Side-chain substitutions in a minibinder against a bacterial deaminase/reductase

The target was a bacterial deaminase/reductase.

Target sequence: MKTEKSRITIHMVSSLDGFIAKKDGSVSWMHSKDTYEKGVELTKEYIAKFLESIDCYIMGSRTYEHAIELGWPYGEIPVFVLTNRNLKTDKKSVQFLSGDLNEIVSDRLKTQYENIWMVGGTMLTKEFLRLGLADEINITIIPTLLGSGTLFFDYIEKEISLHLKDVTAFKDGMVEIVYQIKKE

Starting binder sequence: RRRRDRERERRLRRLLRFYRRLLRRAERMIRRARRRRRDDDDDDDYDDLNELQRMYGFLLFIASRLERRM

The predicted pose of the binder on its target:
Amino acid sequence: MKTEKSRITIHMVSSLDGFIAKKDGSVSWMHSKDTYEKGVELTKEYIAKFLESIDCYIMGSRTYEHAIELGWPYGEIPVFVLTNRNLKTDKKSVQFLSGDLNEIVSDRLKTQYENIWMVGGTMLTKEFLRLGLADEINITIIPTLLGSGTLFFDYIEKEISLHLKDVTAFKDGMVEIVYQIKKE
Amino acid sequence: RRRRDRERERRLRRLLRFYRRLLRRAERMIRRARRRRRDDDDDDDYDDLNELQRMYGFLLFIASRLERRM
Repeated sequence: MKTEKSRITIHMVSSLDGFIAKKDGSVSWMHSKDTYEKGVELTKEYIAKFLESIDCYIMGSRTYEHAIELGWPYGEIPVFVLTNRNLKTDKKSVQFLSGDLNEIVSDRLKTQYENIWMVGGTMLTKEFLRLGLADEINITIIPTLLGSGTLFFDYIEKEISLHLKDVTAFKDGMVEIVYQIKKE
Repeated sequence: RRRRDRERERRLRRLLRFYRRLLRRAERMIRRARRRRRDDDDDDDYDDLNELQRMYGFLLFIASRLERRM
């Protein structure tokens, strides 16, 4: 049975001008050096609550392989790797799923999990947007114009309407925006 | 109470050390992906570099918030 509050969230950290990565791979721009006196103070409790709120992660096979090499940042939270590749794992929390994405979402994910976090990669994320399977976008904006790089949304082939759910401005000048993706 | 607060604080410190370790690993993986791109024109290497930077951004988002006033 589908939960009433089940949703798939796409998260990203981007520059104000929409880039998520630089061609040279540098990441120093993600370290905000700004201050905003009126901003919300993020506490350790907020981050702990955020991490505890995630019911499962979904990702493509390349993202899974990077997470293995990295040292596995997802703990024991269920992870679904959506792939047609024949992969094996010794992690009890990981399942590999193949087939129709609409059926995977409706039959395996939204029947069991409320807060479903889309980790990536770019191609899987684009396909979820194209098929209308993503429900929310959560974006953290770094107070920087990069001027070039990799756009997160440069592969969207249609106009998609959004509903604003929340905006938070933080003391380090970052802005978090949550949009609900309208379905029609 | 105060015992609960101390245990929670110790857990958050361990979590911070874990994410800091992951950030260092991500930086090494990014450097390696950069070298592959300079030595190879494979488009898959560009996708790896982009995805690793996306992972770095998420890890940094968590770690930076855990660092505040330990």

All structures and outcomes described here were predicted by computation, and none was measured at the bench.

1. The first candidate, E51R + R65K, came out behind the starting design in the prediction. Binder E51 had hydrogen-bonded to the backbone and side chain of target T122. The arginine gave up those bonds and lay close to target R62, where like charges probably repelled. Binder K65 kept the packing on target L42 and I47 and added a salt bridge to E176, so position 51 was the likelier cause. The starting design remained the template, the best design so far, on which the next candidate was built.

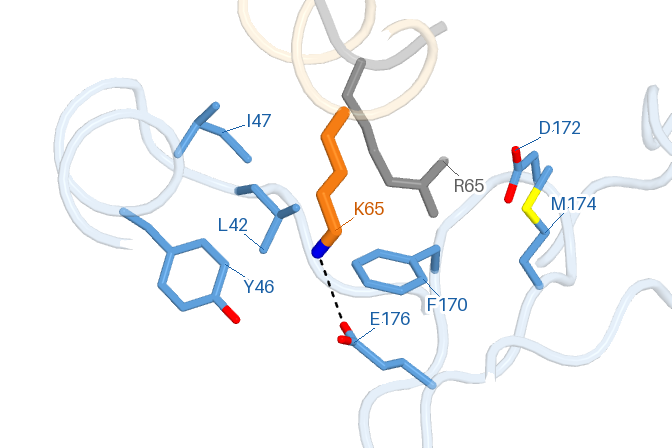
R65K beside target L42, I47 and E176, with the old side chain in gray, the new one in orange and target residues in blue. Only one of the repeated predictions is pictured each time, with dashes for its possible hydrogen bonds; the text follows the consensus of the predictions, so the two can differ.

2. With M29K + L59M, the modelled interaction became much weaker. Binder M29 had rested against target H66, E69 and L70; lysine formed a salt bridge with E69 and still touched L70, but left H66. Binder R32 meanwhile lost its own bridge to target E69, so one ion pair merely replaced another. Methionine at binder position 59 did not maintain the leucine's contact with target L70. Poorer nonpolar packing around this target helix was a plausible cause, and neither substitution was kept.

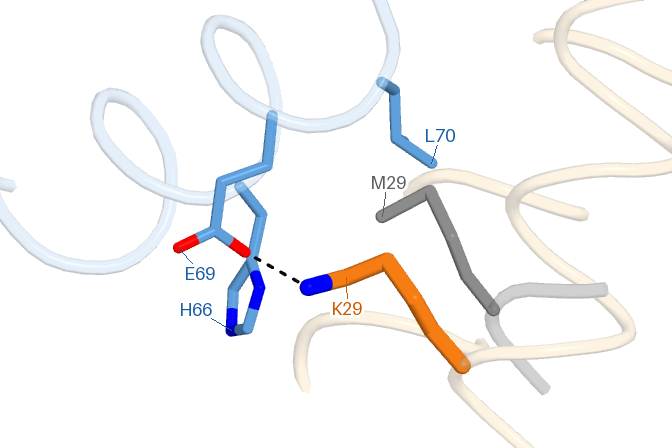
M29K next to target H66, E69 and L70.

3. N50H + E51I was predicted to bind better and became the template. Binder N50 had touched target A21 and hydrogen-bonded to T150. The larger histidine lay against target I20, T122, T150 and F152 and bonded to the backbone of L151 and F152. Binder I51 exchanged the glutamate's bonds to target T122 for packing on R62, T63 and H66. Arginine had reached the same patch in candidate 1, which suggested that an uncharged side chain suited it better, although the gain could not be divided between the two substitutions.

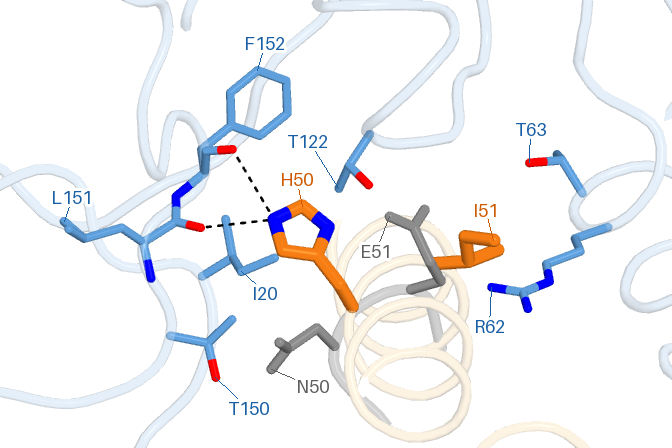
N50H and E51I among target I20, R62, T63, T122, T150, L151 and F152.

4. The predicted effect of M55Y + R69V was negative, and the template stood. Binder M55 had packed against target H66 and A67. Tyrosine left H66, extended to target L70 and P73, and bonded to the backbone of G71. It may have crowded the binder's first helix, since binder F18 lost target P73 and binder L22 lost target L70. Binder V69 settled against target L42, T43, K44 and I47, where arginine had found no lasting partner, but any benefit was hidden in the joint result.

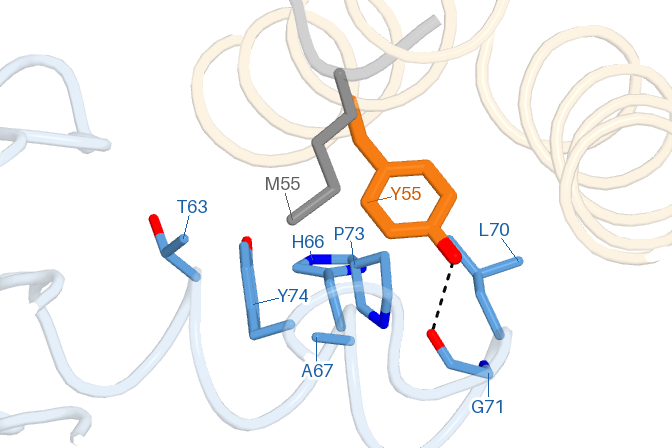
M55Y near target H66, A67, L70, G71 and P73.

5. D44W + L60S was predicted to bind worse and was set aside. Tryptophan at binder position 44 leaned on target R62, as aspartate had, without finding new partners. Binder L60 had packed against target M30, whereas serine hydrogen-bonded to that residue's backbone. A small polar group was probably poor compensation for the lost hydrophobic contact.

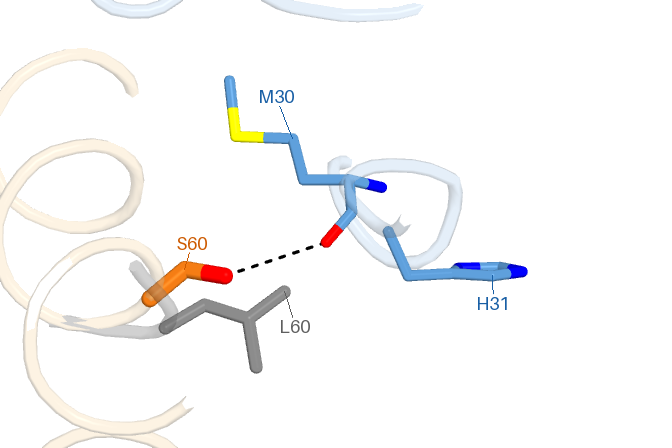
L60S alongside target M30 and H31.

6. R34D + F58E left the prediction essentially unchanged and was not adopted. Binder R34 had touched target D24 and G25 and bonded to the D24 backbone, while aspartate only grazed them. Binder F58 had made marginal contact with target H11, V13 and W117; glutamate lay more firmly against H11 and W117 and bonded to the backbone of M12. Either the changes offset each other or neither mattered much.

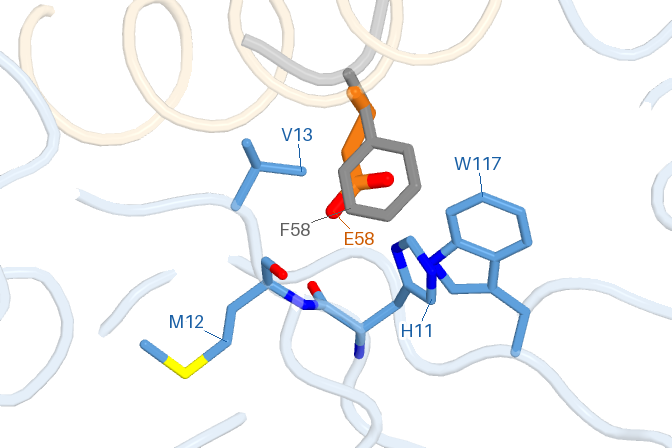
F58E with target H11, M12, V13 and W117.

7. M29F + L59S fell far behind the template in the prediction. Binder M29 had contacted target E69 and L70, and binder L59 had also rested on target L70. The candidate could not be placed reliably on the target, so no new contacts could be interpreted. As in candidate 2, changing both positions was costly, which implied that at least one of the original side chains was important.

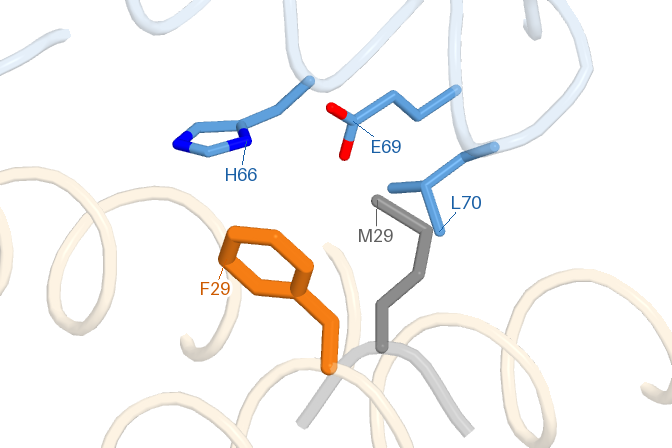
M29F shown with target H66, E69 and L70.

8. The modelled interaction weakened with R32E + Y56L, and both substitutions were dropped. Reversing the charge at binder position 32 replaced a salt bridge to target E69 with a close approach of like charges. Binder Y56 had covered target V27 and M30, but the shorter leucine scarcely reached V27. Repulsion, lost packing or both could have accounted for the result.

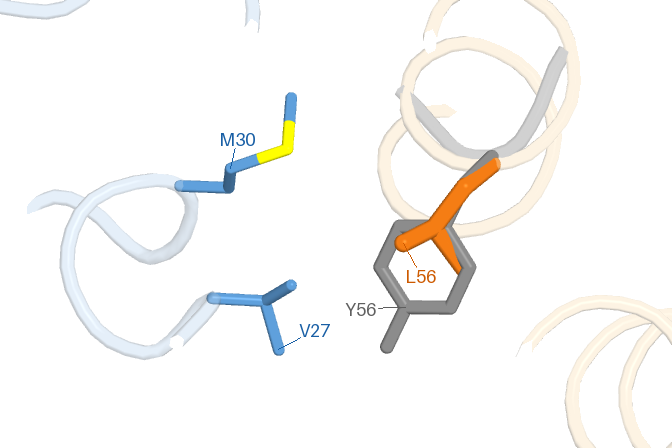
Y56L beside target V27 and M30.

9. Q53L + R54Y had a strongly negative predicted effect, leaving the template in place. Binder L53 preserved the glutamine's packing on target I20 and A21 and added T150. Binder R54 had hydrogen-bonded to target T125 and the backbone of V119 while lying against F152, and tyrosine retained only the F152 contact. The loss of the arginine's hydrogen bonds therefore seemed the more probable cause.

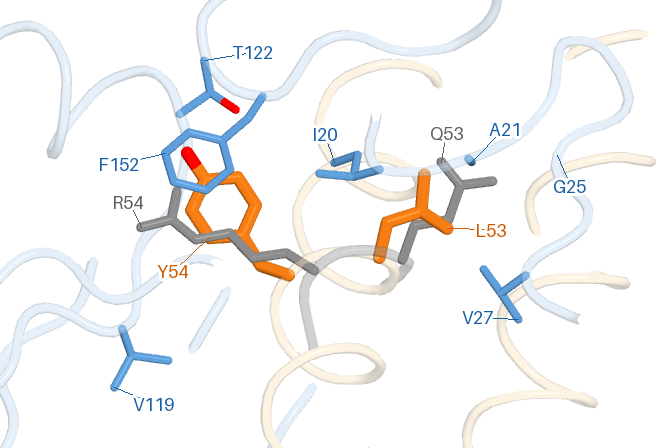
Q53L and R54Y among target I20, A21, V119 and F152.

10. R34Q + F61W came out about level with the template in the prediction and was not carried forward. Glutamine at binder position 34 lost the bond to the backbone of target D24 and only brushed K23 and G25. Binder W61 kept the phenylalanine's contacts with target I47 and T140, spread onto H11, V13 and F50, and hydrogen-bonded to T140. In this pairing, the broader footprint brought no net advantage.

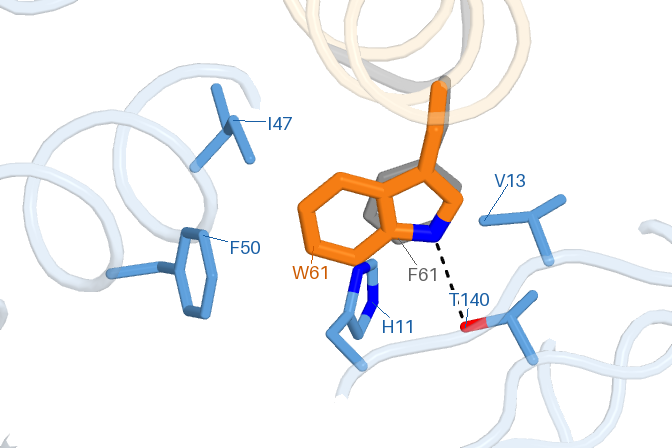
F61W surrounded by target H11, V13, I47, F50 and T140.

11. Predicted binding was worse for L22H + R65I, so the template was retained. Binder L22 had sat against target L70, G71 and P73; histidine gained a bond to the L70 backbone but lost P73. Binder I65 touched target L42 and I47, as arginine had. Elsewhere, binder E9 lost its salt bridge to target K44, and binder R34 left target D24. These scattered losses did not single out either substitution.

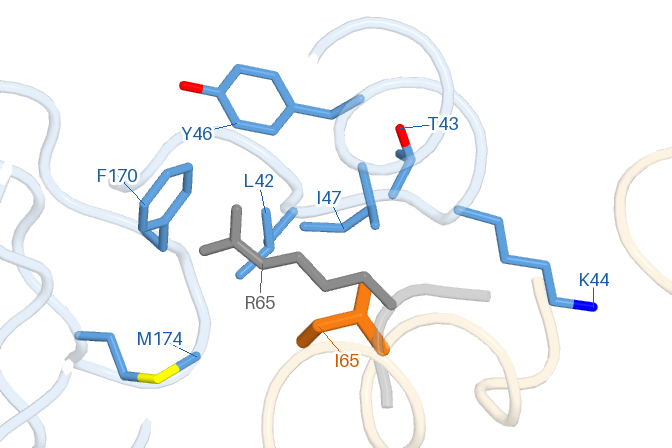
R65I near target L42, K44, I47 and F170.

12. D47E + G57I strengthened the modelled interaction, and both substitutions entered the template. Binder G57, lacking a side chain, had hardly reached target V13 and M30. Isoleucine packed against target V13, I20, W29 and M30, apparently filling a vacant hydrophobic pocket, and replacing glycine may also have steadied the helix. Binder E47 kept the aspartate's hydrogen bond to target T122 and, with its longer reach, added packing and a backbone bond there. Both changes could have contributed.

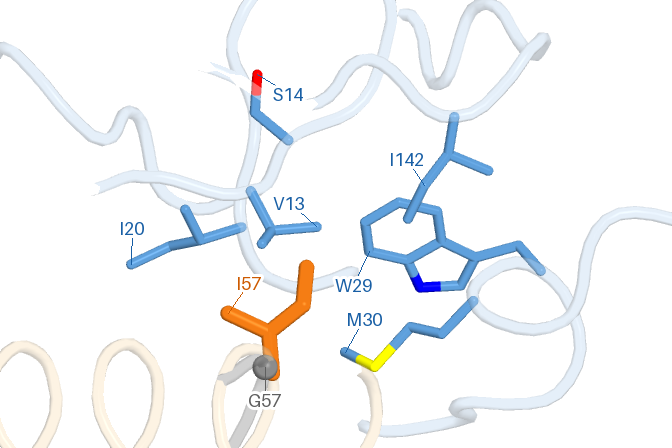
G57I amid target V13, I20, W29 and M30.

13. L22K + R54L was predicted to bind far worse and was discarded. No dependable binding arrangement emerged, so only the former contacts offered an explanation. Lysine put a charge where binder L22 had met target L70, G71 and P73, and leucine could not supply the side-chain hydrogen bonds that binder R54 had made to target V119 and T125. The latter loss echoed candidate 9.

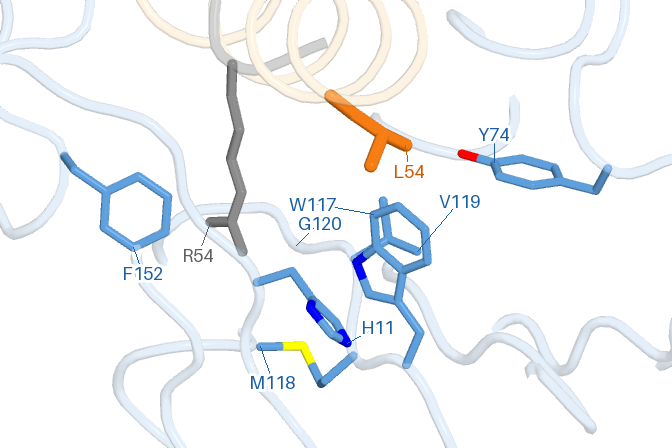
R54L, overlaid on the template's pose, with target M118, V119, G120 and F152.

14. For R54V + M70Y, the prediction placed the candidate far behind the template, and its position on the target was uncertain. Binder M70, at the end of the chain, had only skimmed target E45 and so had little contact to lose. Suspicion fell mainly on binder position 54, where valine offered neither the length nor the polar tip with which arginine had reached target V119 and T125.

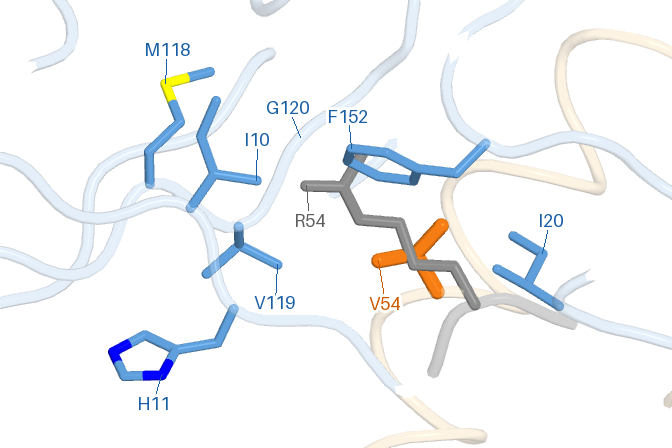
R54V shown with target H11, M118, V119 and F152.

15. R34D + R69V came out ahead in the prediction and became the template. Binder R69 had made only glancing contact with target L42, whereas valine nestled against L42, T43, K44 and I47. Binder D34 gave up the arginine's bonds to the backbone of target K23 and D24, while binder R54 gained one to the backbone of target M118. Valine packing was the most direct explanation, which would imply that M55Y had masked it in candidate 4. However, the templates differed, and R69V was never tested alone.

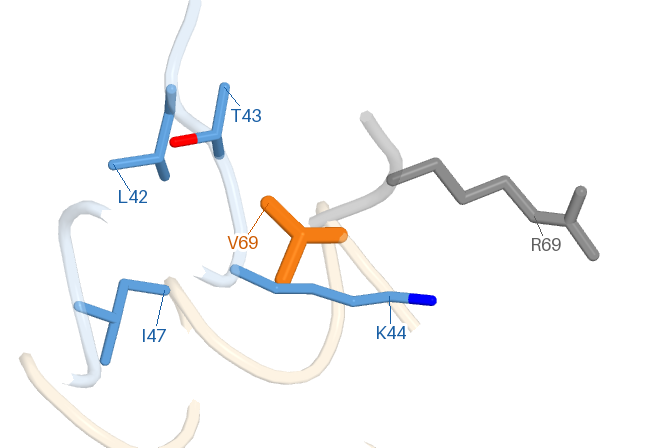
R69V next to target L42, T43, K44 and I47.

16. The predicted effect of R25N + E67A was neutral, and the template did not change. Binder N25 stayed against target L70, as arginine had, and added a hydrogen bond to its backbone. Binder position 67 had no persistent contact with the target as either glutamate or alanine, consistent with a tolerant site outside the interface.

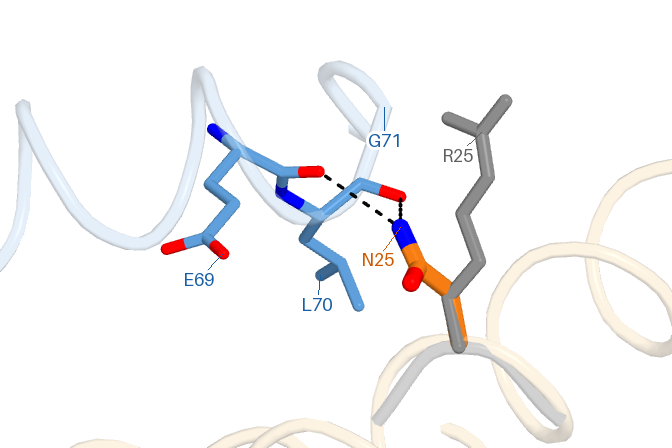
R25N alongside target E69, L70 and G71.

17. R54Q + M55Y made the modelled interaction far weaker and was not kept. Binder Q54 still touched target F152 but lost the arginine's bonds to M118, V119 and T125, suggesting that a shorter, neutral polar group was insufficient. Binder Y55 again moved from target H66 toward L70, G71 and P73, and binder F18 and L22 again lost their contacts with target P73 and L70, respectively. Both substitutions probably carried a cost.

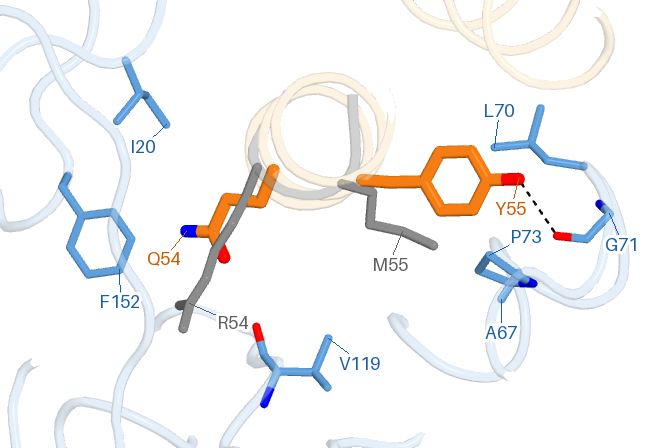
R54Q and M55Y among target A67, L70, G71, P73, V119 and F152.

The best design overall was candidate 15, which carried R34D + D47E + N50H + E51I + G57I + R69V. It was predicted to bind far better than the starting design, and its interface was modelled with confidence.

Final binder sequence: RRRRDRERERRLRRLLRFYRRLLRRAERMIRRADRRRRDDDDDDDYEDLHILQRMYIFLLFIASRLERVM

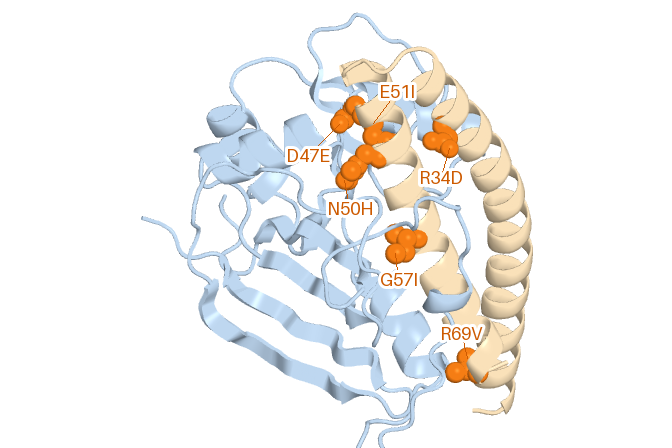
The whole final complex, with the target in pale blue, the binder in pale orange and the side chains that differ from the start as orange spheres.

Because substitutions came in pairs, preferences at single positions remained inferences. The predictions most consistently favored arginine at binder position 54, bonding to target T125 and the backbone of M118 and V119; every candidate that replaced it fell far behind. Nearby, they favored binder E47 bonding to target T122, binder H50 reaching the backbone of target L151 and F152, and the uncharged binder I51 against target R62, T63 and H66.

Elsewhere, the predictions mostly favored nonpolar packing. Binder I57 filled the space among target V13, I20, W29 and M30, binder Y56 and L60 covered target V27 and M30, and binder V69 met the stretch from target L42 to I47. Binder L22, M29, M55 and L59 held the region from target H66 to P73, supported by a positive charge at binder position 32 opposite target E69. Binder positions 25, 34, 58, 61 and 67 appeared more permissive. The predictions disfavored like charges beside target R62 or E69, a bulky tyrosine at binder position 55, and smaller or more polar replacements for the nonpolar side chains around target M30 and L70, even when these offered a new hydrogen bond or salt bridge.